# Reshaping an antibody against a bacterial RNA polymerase sigma factor

The antibody covers a mostly helical face of a bacterial RNA polymerase sigma factor, where acidic side chains lie alongside leucines and aromatic rings. Every structure and binding effect described here is computed, not measured.

Target: DDLTLQEALNGFLGMLGEEKRNIFLRRYWYLDSVAEIAKRFGVSQSKVKTTLFRIRKQLREYLRKEGYTV

Starting Fv: VH: QVQLQESGPGLVKPSETLSVTCTVSGGPINSWGVNWGWIRQPPGKGLEWIGSIDYKGSTYYNPSLKSRVTISVDTSKNQFSLKLSSVTAADTAVYYCARELKLLYPGGGDPPNGLVRHWGQGTLVTVSS VL: DIQMTQSPSTLSASVGDSVTITCRASQSISSSLAWYQQKPGKAPKLLIYKASSLVSGVPSRFSGSGSGTEFTLTISSLQPDDFATYYCQQLYSYPLTFGQGTKLEIK

Backbone model:
Amino acid sequence: DDLTLQEALNGFLGMLGEEKRNIFLRRYWYLDSVAEIAKRFGVSQSKVKTTLFRIRKQLREYLRKEGYTV
Amino acid sequence: QVQLQESGPGLVKPSETLSVTCTVSGGPINSWGVNWGWIRQPPGKGLEWIGSIDYKGSTYYNPSLKSRVTISVDTSKNQFSLKLSSVTAADTAVYYCARELKLLYPGGGDPPNGLVRHWGQGTLVTVSS
Amino acid sequence: DIQMTQSPSTLSASVGDSVTITCRASQSISSSLAWYQQKPGKAPKLLIYKASSLVSGVPSRFSGSGSGTEFTLTISSLQPDDFATYYCQQLYSYPLTFGQGTKLEIK
Repeated sequence: DDLTLQEALNGFLGMLGEEKRNIFLRRYWYLDSVAEIAKRFGVSQSKVKTTLFRIRKQLREYLRKEGYTV
Repeated sequence: QVQLQESGPGLVKPSETLSVTCTVSGGPINSWGVNWGWIRQPPGKGLEWIGSIDYKGSTYYNPSLKSRVTISVDTSKNQFSLKLSSVTAADTAVYYCARELKLLYPGGGDPPNGLVRHWGQGTLVTVSS
Repeated sequence: DIQMTQSPSTLSASVGDSVTITCRASQSISSSLAWYQQKPGKAPKLLIYKASSLVSGVPSRFSGSGSGTEFTLTISSLQPDDFATYYCQQLYSYPLTFGQGTKLEIK
């Protein structure tokens, strides 16, 4: 169910700290580039890439524990 | 399963304040990506969004009701409430509480949390002398 | 404010018919539209979100389409359970607004 998955994703996003959540949303929902995100948040592109990688890993673990195939 | 239940007096005198409370069960009230809303329906007429409150307590009100609306949250009771001041017969309606879900679209920006997946059963409030 | 105009306001049809209800937005709302079904004395029920995505458990004879300013709800092969009032809702910007409703009546 796509709507059920949407609610699970919102739950996951709610557990993130605000800055990490905003970085993730900028990349995947606003489709900002890594460079644009780095400029917006005043951090290096390497920091953005590392942050996004860690969030994706956490998301996969979260969804697996909730019973979704990842 | 999340469930919503309205409660409050069914009769309100003109010029007074209409008050309805929604009790939420089966889930926490202070969740990111969820707003809590009020929607009303005069008998035989359509649906009108009154307003919503988000997890941080920010409120969003229908301009058509101007400053007559107050929506608040009591997290200790897992409830949110509507107050509508200075009511007239035009405010007679079934009042629904609503759990409004944010839908995230790739490339879609930041749309409102407006999709109502869960409605309360509705409570009729009549404004009469 | 984004106004949502539904047509027709009332629609009479027989079991087995296919019907289409139209919802027009006063400005583009992309695909940020939901359809609800409401039966007398009951709260509305979500049928479709994102203009065309069917909620789990809703019969496949319901379908939604559209983007931008014009949207349709189509019910193929009407069943007795489908006679109800239908509302669209835009989810693009505040204030959230509904169409005025389409009452689908048995002929």

Numbering is sequential along each chain. Antibody residues carry VH or VL, and unlabelled residues belong to the target. Each round modifies the incumbent, the best design so far.

## Round 1: VH L101->F, VH R117->F, VL S56->N

These changes are flagged for lower predicted affinity. In the incumbent, VH L101 rests against E7, VH R117 touches L3 and forms a salt bridge with E7, and VL S56 meets D1. The variant cannot be placed reliably, so lost charge pairing is only a possible cause. The starting design stays.

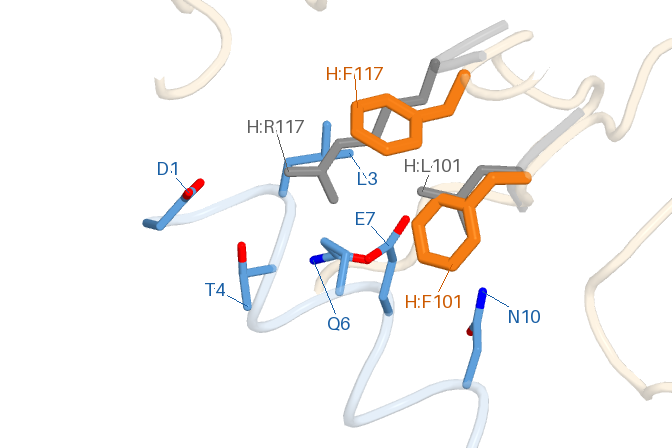
VH L101->F and VH R117->F near L3 and E7, with old side chains gray, new ones orange and target residues blue. Dashes in these pictures mark polar contacts in a single prediction; some don't hold up in repeat predictions, and the text doesn't count them.

## Round 2: VH V34->I, VH L104->W

The computed binding call for this pair is a gain. In CDR-H3, VH W104 keeps the leucine's backbone hydrogen bond to Q6 and its packing against L25 and W29, then adds L9 and a hydrogen bond to N10. An indole offers both a broad nonpolar face and a polar NH, which may suit this site. VH W32 loses touch with L25. VH I34 makes no lasting contact, but its contribution cannot be separated. Both changes carry forward.

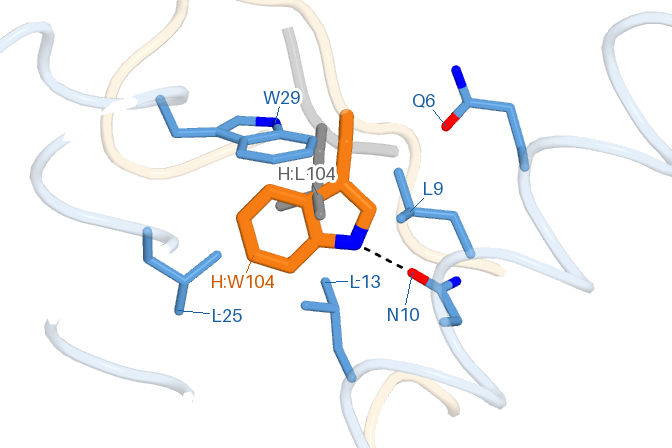
VH L104->W among L9, N10, L25 and W29.

## Round 3: VH R99->L

With this change, the antibody is predicted to bind less tightly. VH R99, at the base of CDR-H3, pairs with E7, whereas leucine finds no steady partner. The salt bridge probably matters, and the arginine stays.

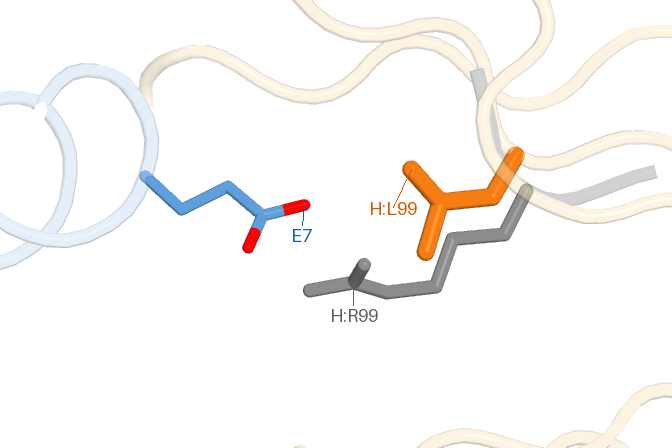
VH R99->L beside E7.

## Round 4: VH R117->M

This variant performs worse than the incumbent in modelled binding. Methionine preserves the packing against L3 but cannot form a salt bridge with E7, suggesting that the charge is useful here. The change is dropped.

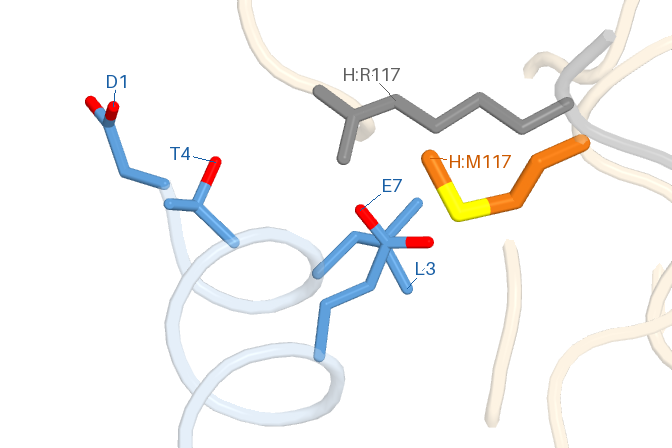
VH R117->M beside L3 and E7.

## Round 5: VH G109->D, VL Y49->K, VL K50->I

Predicted affinity goes down for this set. Beforehand, VH G109 bonds backbone to backbone with W29, framework residue VL Y49 packs against L3 and bonds to its backbone, and VL K50 pairs with D2. No dependable complex emerges to show which change hurts, and none is kept.

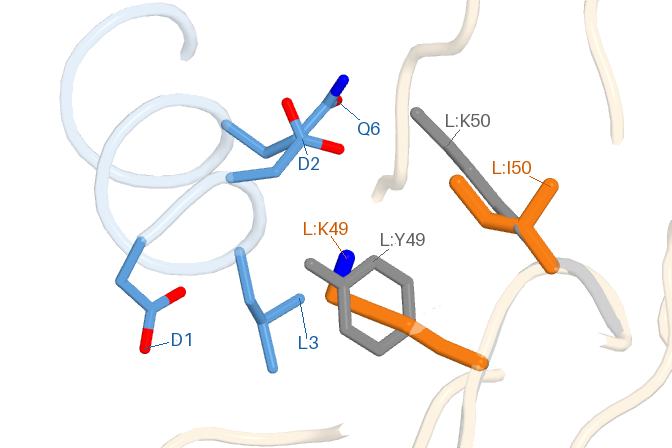
VL Y49->K and VL K50->I near D2 and L3, with the variant laid onto the earlier design's pose.

## Round 6: VH G33->E

The binding prediction here is a large loss. VH G33 in CDR-H1 only grazes N10, and the glutamate variant has no trustworthy placement. A charged side chain may fit poorly here, or the loop may need glycine's flexibility. The glycine stays.

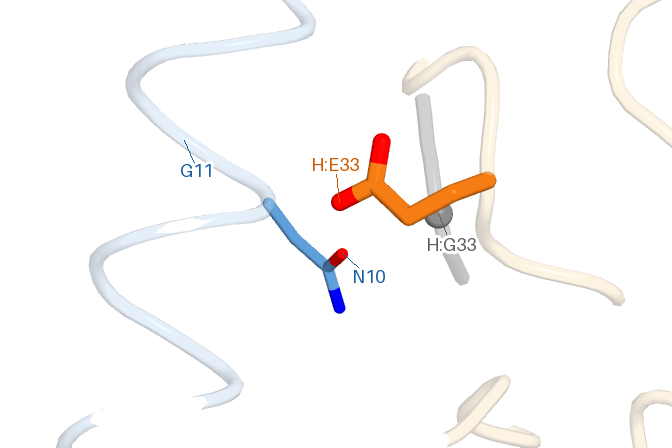
VH G33->E near N10 and G11.

## Round 7: VH G109->L

With leucine here, the modelled antibody appears to bind more tightly. The glycine's backbone bond with W29 gives way to a glancing contact. VH G108 also loses its bond to the W29 backbone and VH L103 eases off Q6, while VH L115 gains packing against L3. These contacts do not readily explain the gain. The variant becomes the incumbent.

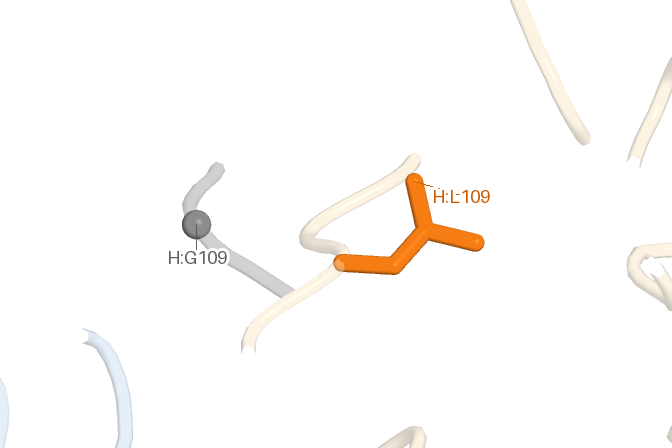
VH G109->L, with the old binder laid onto the new pose and no target residue close enough to draw.

## Round 8: VH G108->S, VH L109->G, VH D110->E

This variant is predicted to fare worse than the incumbent. VH S108 and VH G109 bond with the W29 backbone, VH E110 turns a faint contact with Y30 into a hydrogen bond, and VH G107 bonds with Y28. However, VH W104 loses its packing against L13. Extra hydrogen bonds need not pay, since they replace bonds to water. The incumbent stands.

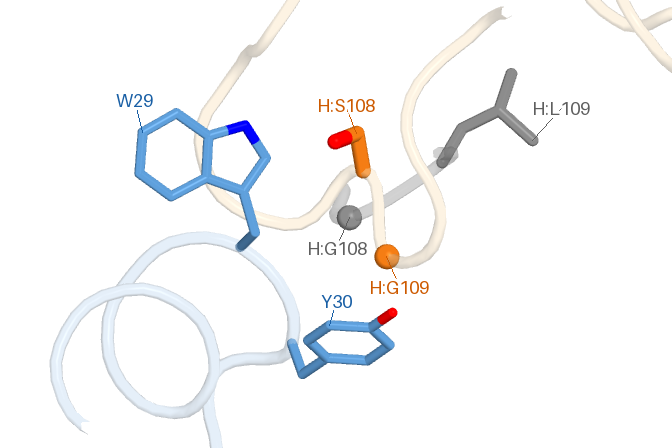
VH G108->S and VH L109->G beside W29 and Y30.

## Round 9: VH L103->Y, VH Y105->E, VH G108->H

The set is flagged for a steep fall in predicted affinity. In the incumbent, VH L103 brushes L3 and Q6, VH Y105 brushes W29, and VH G108 makes a backbone hydrogen bond to W29. The variant's placement is too uncertain to reveal a cause, and it is discarded.

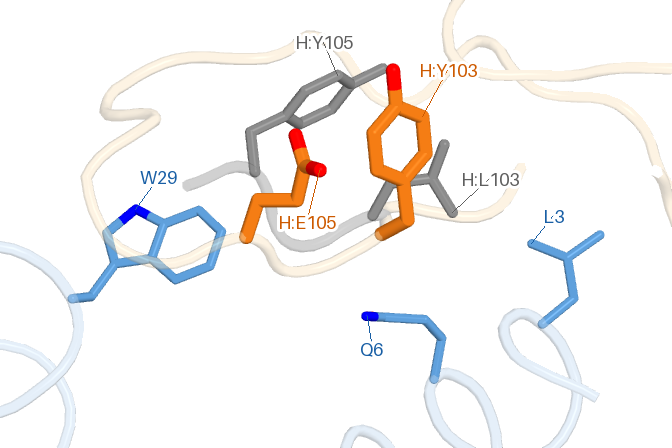
VH L103->Y and VH Y105->E near L3, Q6 and W29.

## Round 10: VH W104->L

The computed call for this reversal is a loss of binding. Leucine packs against Q6, L25 and W29 but gives up L13 and the hydrogen bonds to Q6 and N10. This isolated change supports tryptophan in the current loop, probably for its reach and polar NH, so it stays.

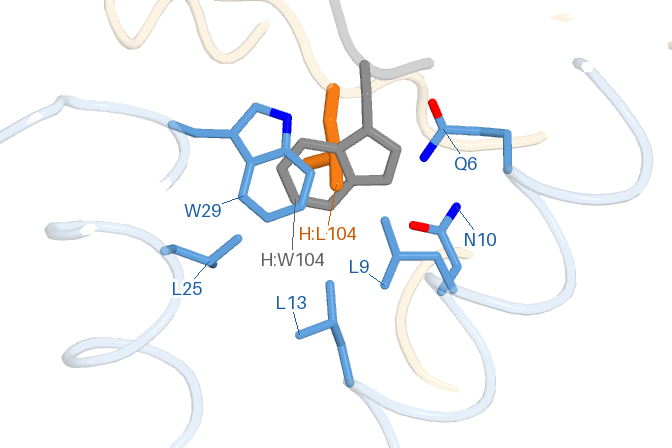
VH W104->L among Q6, N10, L13 and W29.

## Round 11: VH L101->I, VH L115->Y, VL Y49->E

With these changes, the antibody is expected to bind far less tightly. VH L101 had lain against E7, and VH L115 and VL Y49 against L3. No reliable arrangement replaces this one. Glutamate may be a poor neighbour for nonpolar L3, though the blame cannot be divided. Nothing carries forward.

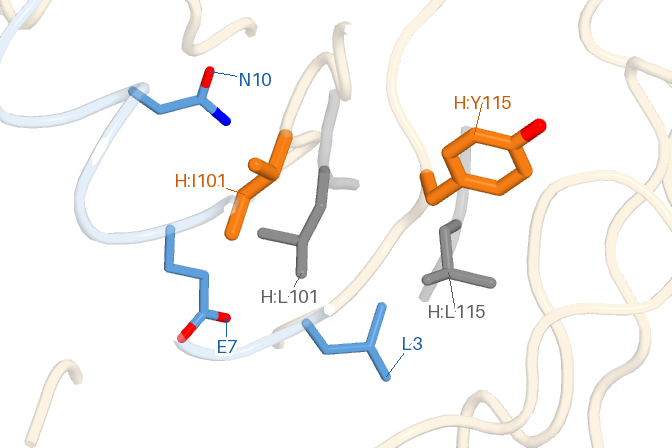
VH L101->I and VH L115->Y near L3 and E7.

## Round 12: VH N30->S, VH W104->L

This pair trails the incumbent in predicted binding. VH position 30 has no stable contact with either side chain. VH L104 holds only W29, surrendering Q6, N10, L13 and L25. New bonds from VH G107 and VH G108 to the W29 backbone, and from VL Y49 to D2, apparently do not compensate. Both changes are dropped.

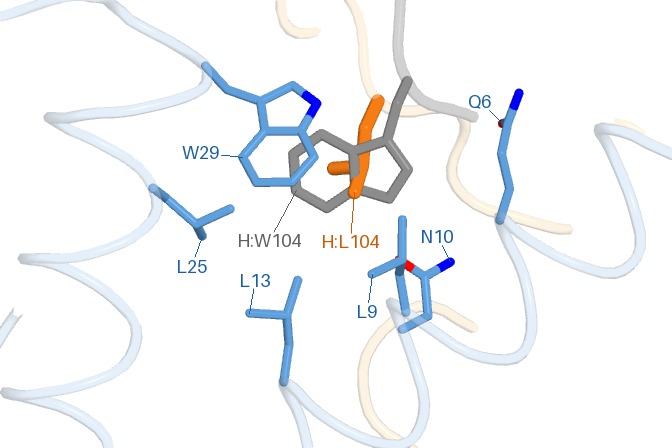
VH W104->L near N10, L13, L25 and W29.

## Round 13: VH W104->L, VH L109->G, VH G114->M

Predicted affinity goes up for this combination. VH L104 loses N10 and L13 but keeps the Q6 bond and packs against L9, L25 and W29. VH G107, VH G108 and VH G109 all bond with the W29 backbone, and VH L101 gains Q6, although VH R117 loses its salt bridge with E7.

VH M114 has no steady target contact, like the glycine before it. Because the other changes restore starting residues, methionine may help indirectly, perhaps by shaping CDR-H3. The whole set carries forward.

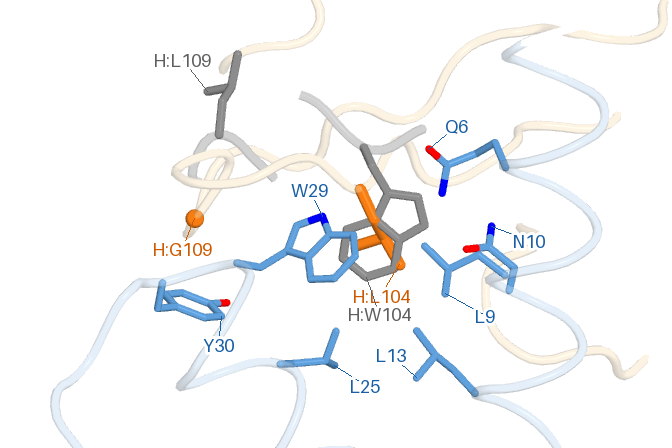
VH W104->L and VH L109->G near L9, L25, W29 and Y30.

## Round 14: VH G33->D, VH R117->T, VL Y49->L

The modelled binding call is a large loss. VH D33 gains packing and a hydrogen bond with N10, and VL L49 still meets L3, but the short VH T117 hardly reaches L3. Despite some new contacts elsewhere, VH Y55 loses its bond to R21, VH G108 its bond to the W29 backbone, and VH L101 its packing with Q6. The interface may have shifted unfavorably, and the incumbent stays.

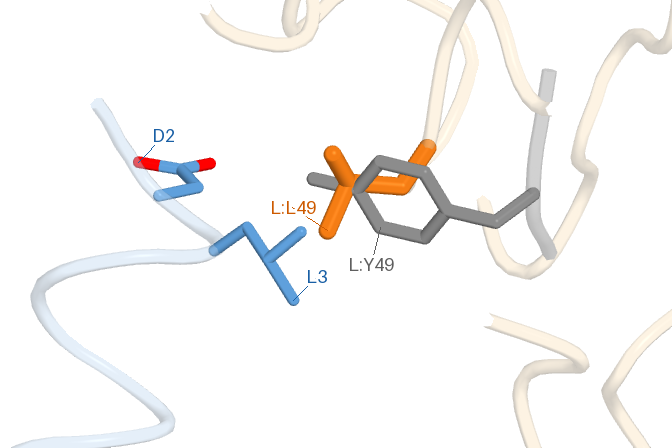
VL Y49->L beside D2 and L3.

## Round 15: VH L104->I, VH P106->N, VL Y49->E

With this set, predicted binding is much weaker. Previously, VH L104 nestles against L9, L25 and W29, VH P106 skims Y28, W29 and L31, and VL Y49 covers L3. The variant finds no convincing position. Altered branching, lost proline rigidity or the added acid could each contribute, and all are dropped.

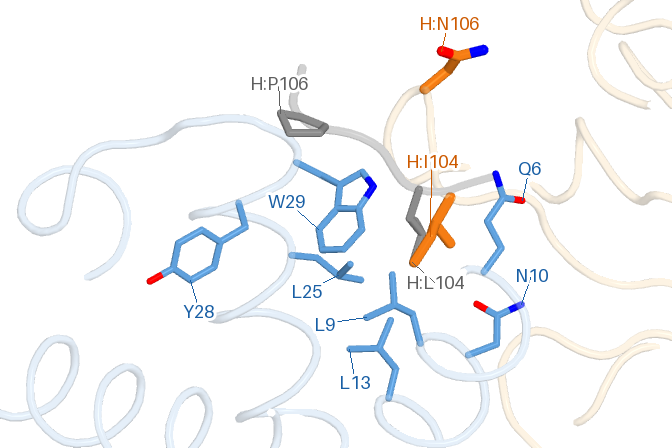
VH L104->I and VH P106->N near L9, L25, Y28 and W29.

## Round 16: VH K102->Y, VH Y105->F, VH R117->E

This variant performs far worse than the incumbent in computed binding. VH Y102 retains the backbone bond to N10, and VH F105 still grazes W29. VH E117, however, leaves L3 and puts a negative charge near E7. Repulsion is a plausible cause, though VH G108 and VH G109 also lose their bonds to the W29 backbone. Contacts gained at D2, L3 and Q6 do not rescue the set, which is discarded.

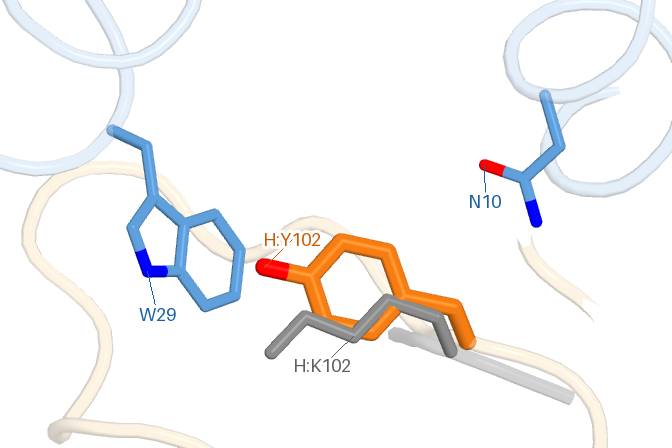
VH K102->Y with N10 and W29.

## Round 17: VH L101->P

This change is flagged for sharply lower predicted affinity. VH L101 packs against Q6 and E7, while the proline variant cannot be positioned with confidence. Proline restricts the backbone and removes its NH, which may distort CDR-H3. The leucine stays.

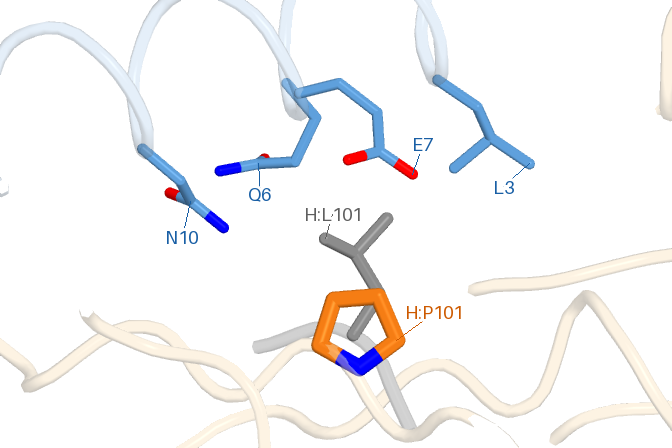
VH L101->P near Q6 and E7, with the variant laid onto the earlier design's pose.

## The resulting design

The best design comes from round 13: VH: QVQLQESGPGLVKPSETLSVTCTVSGGPINSWGINWGWIRQPPGKGLEWIGSIDYKGSTYYNPSLKSRVTISVDTSKNQFSLKLSSVTAADTAVYYCARELKLLYPGGGDPPNMLVRHWGQGTLVTVSS VL: DIQMTQSPSTLSASVGDSVTITCRASQSISSSLAWYQQKPGKAPKLLIYKASSLVSGVPSRFSGSGSGTEFTLTISSLQPDDFATYYCQQLYSYPLTFGQGTKLEIK

Its predicted binding is far better than that of the start, with moderate confidence in the interface. It differs only by VH V34->I and VH G114->M. Neither residue steadily touches the target, so the benefit is presumably indirect.

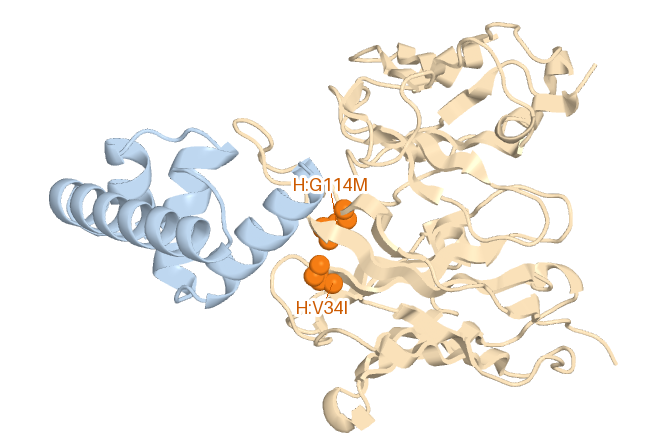
The final complex, with the target pale blue, the binder pale orange, and VH I34 and VH M114 as orange spheres.

## What this target wants

The predictions favor an interface led by CDR-H3, with a positive VH R99 facing E7, leucine at VH 101 against Q6 and E7, and a hydrophobic VH 104 against L25 and W29. Tryptophan is preferred there in the loop carrying VH L109, but the best design combines leucine with VH M114 and glycines at VH 107 to 109, which follow the W29 backbone.

Around that loop, the favored design keeps aromatic VH W32 over L13 and R21, VH K56 paired with E18, and hydrogen bonds from VH Y55 to R21 and VH D110 to Y30. VH L115, VH R117, VL Y49 and VL V55 surround L3.

The predictions disfavor trading either VH R99 or VH R117 for a nonpolar residue, glutamate at VH 33, and proline at VH 101. Acids at VH 117 and VL 49 also look unfavorable, although they appear only alongside other changes.